Engineer: The target is a SAM-dependent methyltransferase from Actinomycetes.

Target sequence: MVDEFDTVAWWTAAAVAELGDDHALPAACRGSGSPAALDWLARSMGLEPGVRLLDSGAGVGGPAEYAARNHEARPTLAEPMEGACRAARRLFGRPVAVADGLALPFPDEAFDAAWSLGVLCTIDDKRAYLEELRRAVVPGGAVGLLVYTRAVESLPDQPEGNSFPTRAELLDDLRATGLDVVEETLLADVPGTPDDWEQAATEVEDVVRRDHQDDERWQRAQSQQETIVGLIRDELVVGVLVSCRRGDSAATR

Starting minibinder sequence: MTVEELIEKIMEAAAEIIEGTGVTVEDLEYTLESEEDEELGSTVYEIRLRDGRSVYVIHDRDDPDPSNNVFRAGPKNPYKLLLMNAHQAVVEAS

Predicted starting complex, target first:
Amino acid sequence: MVDEFDTVAWWTAAAVAELGDDHALPAACRGSGSPAALDWLARSMGLEPGVRLLDSGAGVGGPAEYAARNHEARPTLAEPMEGACRAARRLFGRPVAVADGLALPFPDEAFDAAWSLGVLCTIDDKRAYLEELRRAVVPGGAVGLLVYTRAVESLPDQPEGNSFPTRAELLDDLRATGLDVVEETLLADVPGTPDDWEQAATEVEDVVRRDHQDDERWQRAQSQQETIVGLIRDELVVGVLVSCRRGDSAATR
Amino acid sequence: MTVEELIEKIMEAAAEIIEGTGVTVEDLEYTLESEEDEELGSTVYEIRLRDGRSVYVIHDRDDPDPSNNVFRAGPKNPYKLLLMNAHQAVVEAS
């Protein structure tokens, strides 16, 4: 999915440029929860105006821009895919680093808060990833997550590049890395994406399909998306929203 | 404005916002080299700092707006966030 995601991100930015700015957030936030889910995290994390917010695995930057517009956050984006980073700059113009979330290019405690949305399920060494998020925020700082978890012991058709934890495994990893859970909820228990946002995102996807449907990269990305959507529809994969505080030491994990 | 000219402005702006970062103005002494990345269609500019660490600015050859350039650096780089903030300041002043 890596090469496909990077290329589709760039094509998405081009489609938004054709359709207009009111399509940017709906398209860029697709797959990262909903506006209500982002509001839930922002409230639970206690985000205040001016907060230095790290978005690790930021994609094209939709959720970070949402936090900037609706919660007056000051986001910095980290994303490993260069094309997605360029798309994020083109769409929203927020500071973005091409960076692996397992080895962030920032000093200790550079941020007041961090979030990572839909990324942990793509990471093999989840504890190392969580340790980097913890390191990057100040002591007592908030860390927010959207994590897709498996609800069964074994998935019938797991998309390549994913390693879905159970909820119990997620909570164990958070504890082990000194991230103290404050609040959690199921994504399904939070209002979904509004119809007008869904329509705008679909219009962007239609332009990308119009222009690129014969490209194998588009076809692979579409196939992967359909598989993930099916797992969620069948409740084999369940989205979980979690807010945490950085604890003082690993001994409290 | 060329990417080289933008980088000069970034380094000047970094010196202006350096307080509290743990970096000194002498640390910002740098050399600049570039290399083409044919796979990605980009030009990669290496800002090599006095202590031998680098920050890379990645420019898409098909994007004429240098404000869309992105940054790459190694883990725990002490300059990366400073230079990203300087870049944003230069872009916003333009």

Analyst: All structures and binding outcomes here are predictions, with no measurements behind them.

Engineer: What does p.Asn69Val do to the starting binder?

Analyst: Computed binding goes down. This loop position only grazes target Arg89, as either asparagine or valine. Nearby, Arg89 trades its hydrogen bond with binder Gln88 for one with binder His87, and binder Asp63 settles against target Arg90. These shifts don't clearly explain the decline. The starting design remains the template.

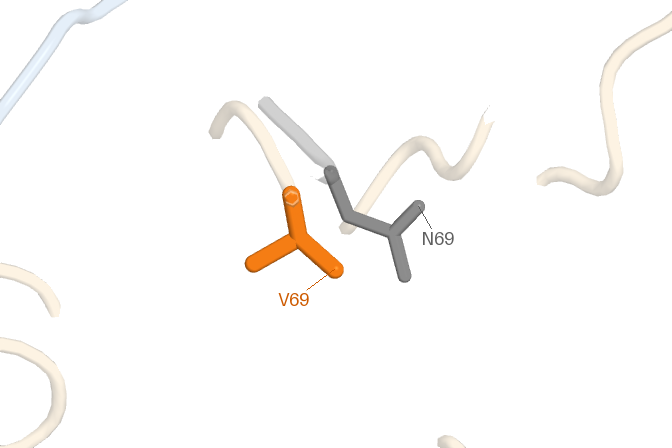
Close-up of p.Asn69Val, with the old side chain gray and the new one orange; target residues are blue in close-ups, but none is near enough to appear here. Each close-up shows one of several predicted models, with close polar atoms joined by dashes; the text counts only contacts that most of the models share.

Engineer: What about p.Asn77Ser, in another loop?

Analyst: It is predicted to strengthen binding, and this mutant becomes the template. Asparagine brushes target Pro105, Phe106 and Pro107, while the smaller serine brushes just the prolines. Elsewhere, binder Asp60 and Asp62 gain salt bridges to target Arg90, and binder Phe71 meets target Ala97, though some packing against target Glu82, Val98 and Ala103 is lost. The benefit may come from a shift in how the binder sits.

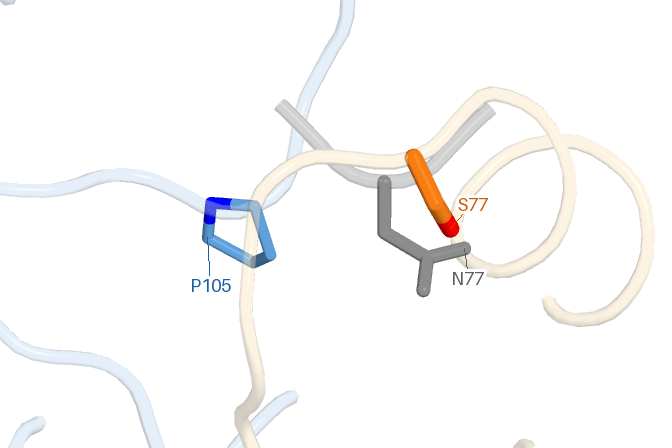
Close-up of p.Asn77Ser with target Pro105.

Engineer: How does p.Lys9Glu/p.Arg72Thr fare?

Analyst: Computed binding goes up, so both mutations carry forward. Position 9, in the binder's first helix, has no steady target contact either way. In its fourth strand, Arg72 gives up a salt bridge with target Glu82, and threonine only skims target Val98. Binder Asp62 also loses its bridge to target Arg90. Threonine's preference for strands might help, but the contacts don't explain the gain, and neither mutation can be credited alone.

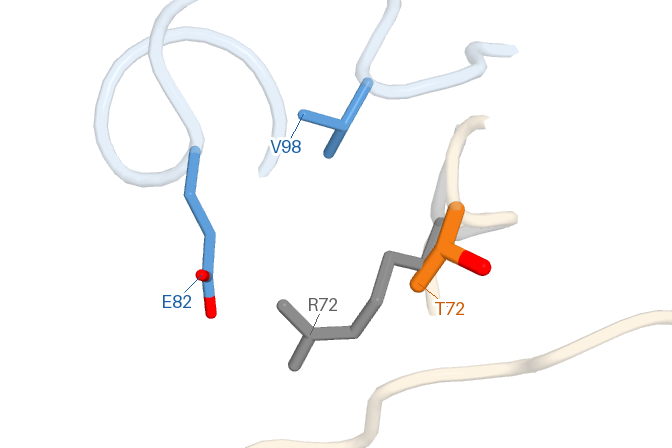
Close-up of p.Arg72Thr with target Glu82 and Val98.

Engineer: And p.Asp60Glu/p.Asn69Asp?

Analyst: The pair is predicted to be very damaging, and the template stays. Asp60, in the binder's third strand, forms a salt bridge with target Arg86. The longer glutamate still rests against Arg86 but loses the bridge and lies near target Glu82, where repulsion is plausible. Binder position 69 keeps its backbone hydrogen bond to target Arg89, while binder Phe71 loses one to target Val96. Either mutation could contribute.

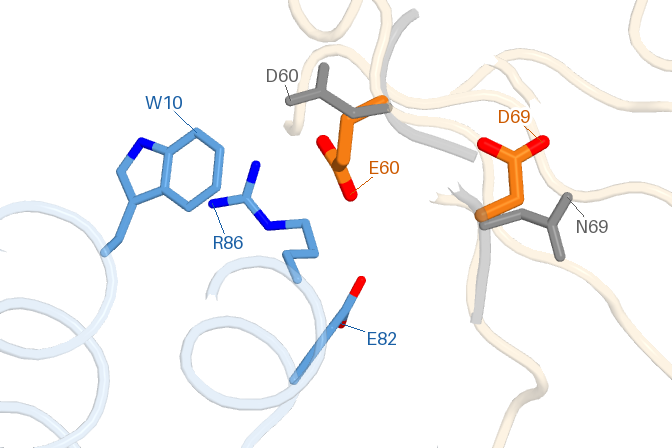
Close-up of p.Asp60Glu/p.Asn69Asp with target Trp10, Glu82 and Arg86.

Engineer: What happens with p.Leu81Phe/p.Met84Gln, in the second helix?

Analyst: Computed binding drops sharply, so neither is kept. In the template, Leu81 nestles against target Phe106 and Phe111, and Met84 covers target Pro95, Val96, Ala97 and Phe106. The mutant cannot be placed reliably on the target, so its contacts are unknown. A bulkier ring may crowd this hydrophobic patch, and a polar amide may be costly to bury there.

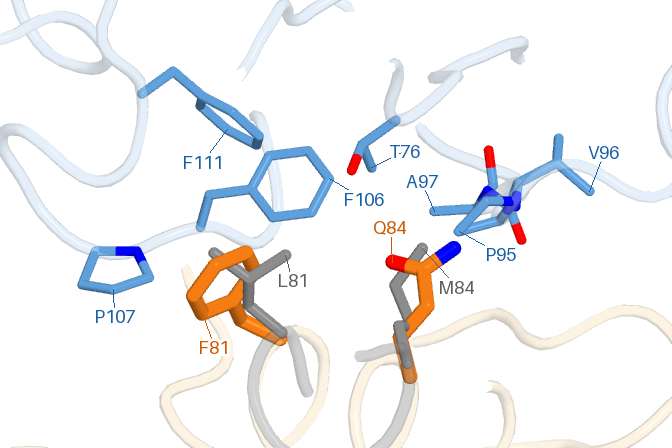
Close-up of p.Leu81Phe/p.Met84Gln with target residues including Pro95, Val96, Ala97, Phe106 and Phe111.

Engineer: How does p.Asn69Val/p.Lys76Arg compare with the template?

Analyst: It is predicted to be advantageous and becomes the new template. At binder loop position 76, arginine keeps lysine's packing along target Pro105, Phe106 and Pro107, switches its salt bridge from target Asp108 to Glu132, and leans on target Arg135 despite their like charges. Binder position 69 loses its backbone hydrogen bond to target Arg89, while binder Asp62 regains its bridge to target Arg90. Since valine alone is unfavorable in the starting design, arginine is the likelier contributor, although the backgrounds differ.

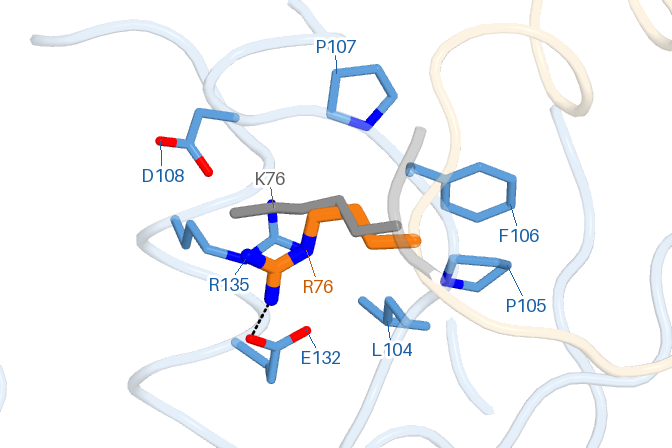
Close-up of p.Lys76Arg with target residues including Pro105, Phe106, Pro107, Asp108, Glu132 and Arg135.

Engineer: What is the result for p.Met84Asn/p.Glu92Ser?

Analyst: It is predicted to weaken binding greatly and is set aside. The binder's second helix gives up both the methionine that covers target Pro95, Val96, Ala97 and Phe106 and the glutamate that pairs with target Arg74. No trustworthy complex emerges. Short, polar asparagine probably substitutes poorly on that hydrophobic surface, but the missing charge at position 92 may matter too.

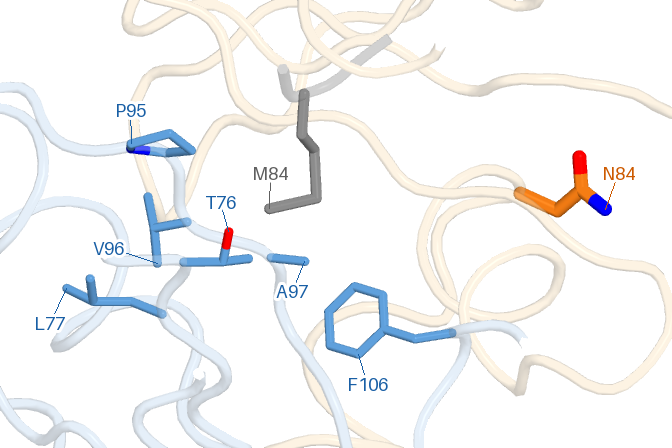
Close-up of p.Met84Asn laid onto the earlier design's pose, with target Thr76, Leu77, Pro95, Val96, Ala97 and Phe106.

Engineer: And p.Pro78Glu?

Analyst: Computed binding falls steeply, leaving the template unchanged. Pro78, early in the binder's second helix, makes only glancing contact with target Pro107, yet the mutant has no dependable docked position. So light a contact doesn't explain the loss. Proline's rigid ring may help set the local backbone shape.

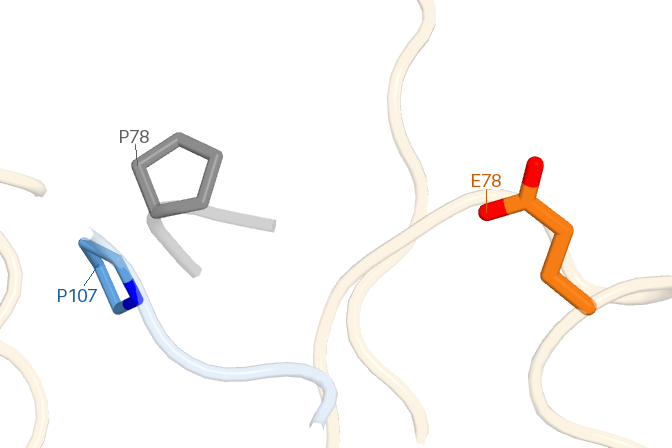
Close-up of p.Pro78Glu laid onto the earlier design's pose, with target Pro107.

Engineer: What does p.Asn68Lys/p.Gln88Asp do?

Analyst: It is predicted to be highly damaging and is dropped. In the binder loop, lysine retains asparagine's packing against target Arg89 and adds a hydrogen bond to the backbone of target Arg90. In the helix, Asp88 stays against target Pro95 and adds a salt bridge with target Arg74. Those gains don't account for the outcome. Possible costs include putting lysine beside arginines and stripping water from aspartate.

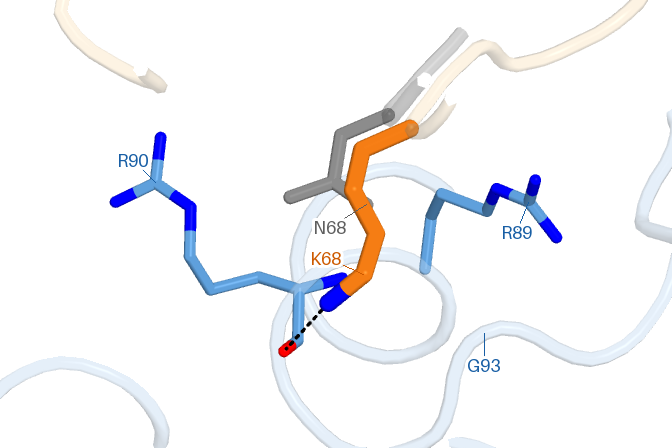
Close-up of p.Asn68Lys with target Arg89, Arg90 and Gly93.

Engineer: How about p.Arg76Leu/p.His87Ile?

Analyst: Computed binding goes far down, so the template stands. Binder Arg76 has a salt bridge to target Glu132 along with broad packing, and His87, in the second helix, hydrogen-bonds to target Arg89. The mutant's placement is too uncertain to describe. Neither hydrocarbon side chain can make those polar interactions, which may explain the loss, though their effects can't be separated.

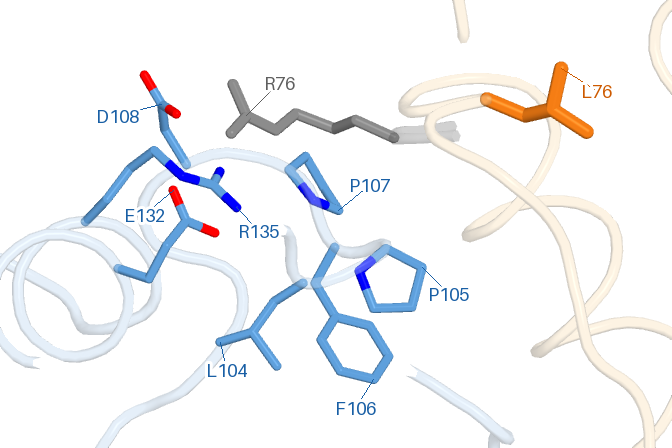
Close-up of p.Arg76Leu with target residues including Pro105, Phe106, Pro107, Glu132 and Arg135.

Engineer: What comes of p.Phe71Val/p.Lys80Glu?

Analyst: This mutant is predicted to weaken binding substantially and is not retained. Phe71, in the binder's fourth strand, makes backbone hydrogen bonds with target Val96 and Val98 and lies against Ala97. Valine only brushes that strand, and binder Ala73 also loses its backbone bond to target Val98. Glu80, in the helix, keeps lysine's contact with target Pro105 and adds Phe106. Disrupted strand pairing seems to outweigh this and other new contacts.

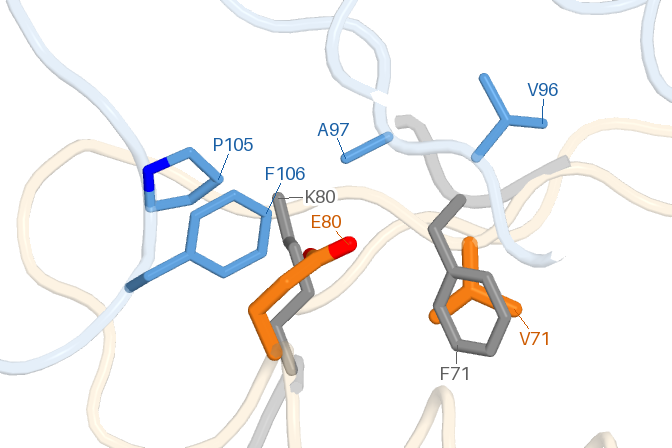
Close-up of p.Phe71Val/p.Lys80Glu with target Val96, Ala97, Pro105 and Phe106.

Engineer: And p.Phe71Leu by itself?

Analyst: Computed binding plunges, and the template keeps phenylalanine. With leucine, the pairing against target Val96 and Val98 gives way to a complex that can't be modelled with confidence. Leucine has the same backbone groups, so I infer that the aromatic side chain helps hold the binder's strand in position. Being hydrophobic is apparently not enough.

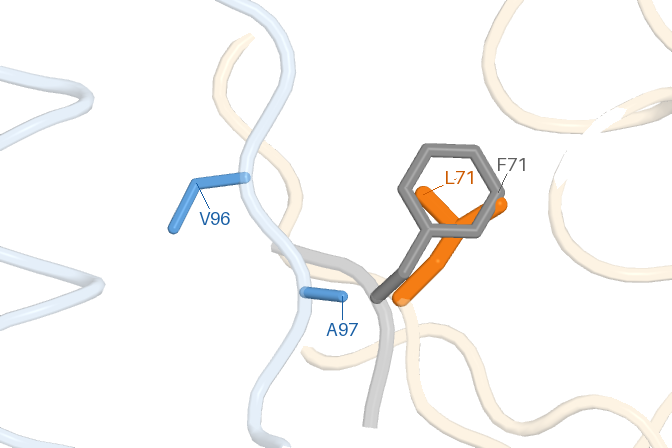
Close-up of p.Phe71Leu with target Val96 and Ala97.

Engineer: What does the charge reversal p.Glu92Arg do?

Analyst: It is predicted to weaken binding, so glutamate stays. This helix position loses its salt bridge with target Arg74 and instead puts a positive charge near target Arg94. Exchanging attraction for repulsion is the likely cause.

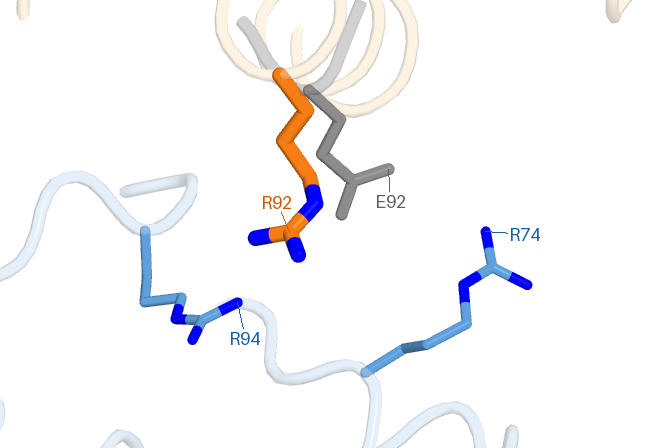
Close-up of p.Glu92Arg with target Arg74 and Arg94.

Engineer: How does p.Lys80Pro fare?

Analyst: Computed binding rises, making this mutant the template. Both residues rest against target Pro105. Binder Leu40 gains a backbone hydrogen bond to target Arg86, and binder Thr72 now packs against target Val98 and bonds to its backbone. Some contacts vanish, including binder Asp62's bridge to target Arg90 and binder Ala73's backbone bond to Val98. Proline often disrupts helices, but this near the start of one it may steady a useful shape.

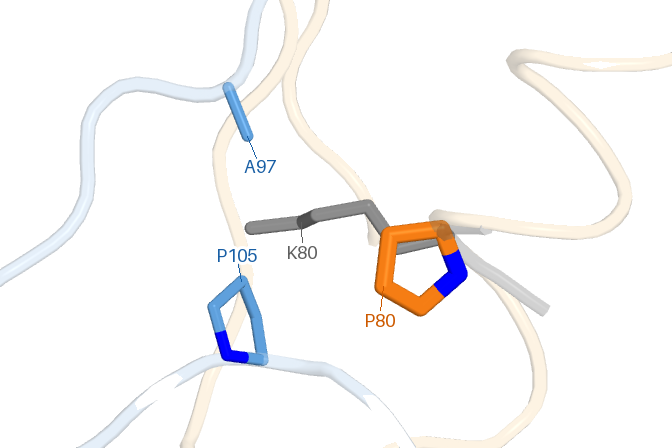
Close-up of p.Lys80Pro with target Ala97 and Pro105.

Engineer: What about p.Ser77Gly?

Analyst: It is predicted to be damaging, and serine remains. Serine lightly touches target Pro105, Phe106 and Pro107, whereas glycine forms a backbone hydrogen bond with Pro105. Despite that and other gains, binder Leu40 and Thr72 lose their hydrogen bonds to the target, and binder Pro75 leaves target Ala103. Glycine's flexibility may let the loop settle less favorably.

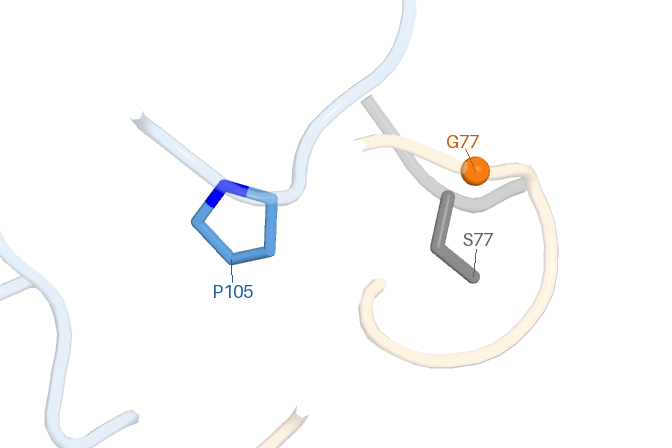
Close-up of p.Ser77Gly with target Pro105.

Engineer: What happens with p.Asp63Glu/p.Ser67Ile?

Analyst: Computed binding goes down markedly, and neither mutation carries forward. In the template's loop, Asp63 packs and forms a salt bridge with target Arg90, and Ser67 makes a backbone hydrogen bond to target Arg89. No reliable bound arrangement is found for the mutant. A longer acid or a bulky, branched isoleucine could distort this loop, but which matters is unresolved.

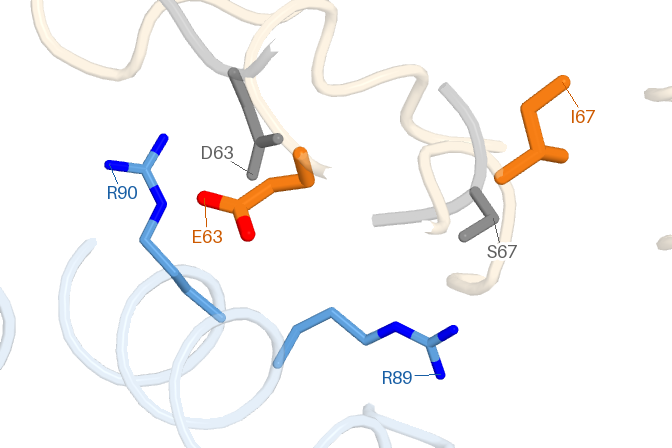
Close-up of p.Asp63Glu/p.Ser67Ile laid onto the earlier design's pose, with target Arg89 and Arg90.

Engineer: And p.Val70Ile, in the fourth strand?

Analyst: It is predicted to be tolerated, with computed binding essentially unchanged, so the template keeps valine. Isoleucine preserves the packing against target Cys85, Arg86, Arg89 and Val96 and also reaches Val98, while binder Leu81 picks up target Thr76. There seems to be room for the extra carbon, with no clear reward for filling it.

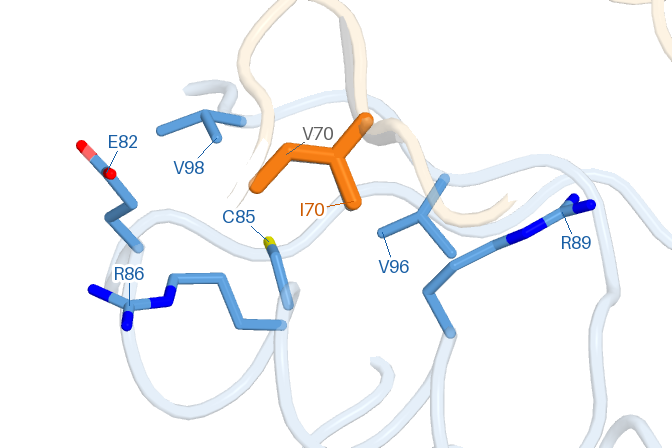
Close-up of p.Val70Ile with target Glu82, Cys85, Arg86, Arg89, Val96 and Val98.

Engineer: Which design is best overall?

Analyst: The template carrying p.Lys9Glu/p.Asn69Val/p.Arg72Thr/p.Lys76Arg/p.Asn77Ser/p.Lys80Pro. Its computed binding is far above the starting design's, and its interface is predicted with confidence.

Final sequence: MTVEELIEEIMEAAAEIIEGTGVTVEDLEYTLESEEDEELGSTVYEIRLRDGRSVYVIHDRDDPDPSNVVFTAGPRSPYPLLLMNAHQAVVEAS

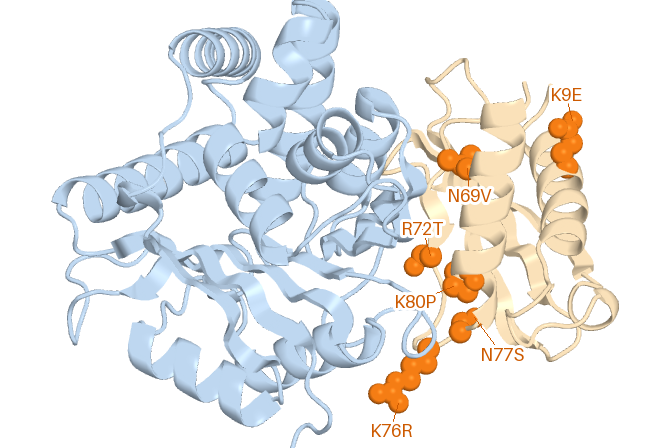
The whole final complex, with the target pale blue, the binder pale orange and side chains that differ from the start as orange spheres.

Engineer: So what does this target want from a binder?

Analyst: The predictions favor a paired strand flanked by hydrophobic packing. Binder Phe71 bonds through its backbone to target Val96 and Val98, with valine or isoleucine at 70 and threonine at 72 beside it. Binder Leu81 and Met84 cover the patch formed by target Pro95, Val96, Ala97, Phe106 and Phe111.

Around that core, they favor aspartates at binder positions 60 and 63, facing target Arg86 and Arg90, and glutamate over arginine at 92. Binder Ser67 and Asn68 meet target Arg89. Along the target loop around Pro105, the preferred binder residues are Arg76, Ser77, Pro78 and Pro80, perhaps partly for their shape. In the final model, Arg76 bonds through its backbone to target Leu104 and no longer bridges to Glu132.

The predictions argue against replacing binder Phe71 with a smaller aliphatic residue, putting glycine at 77 or glutamate at 78, and adding positive charge near target Arg74 and Arg94. Polar residues at binder position 84 also look unfavorable, although that evidence comes only from double mutants.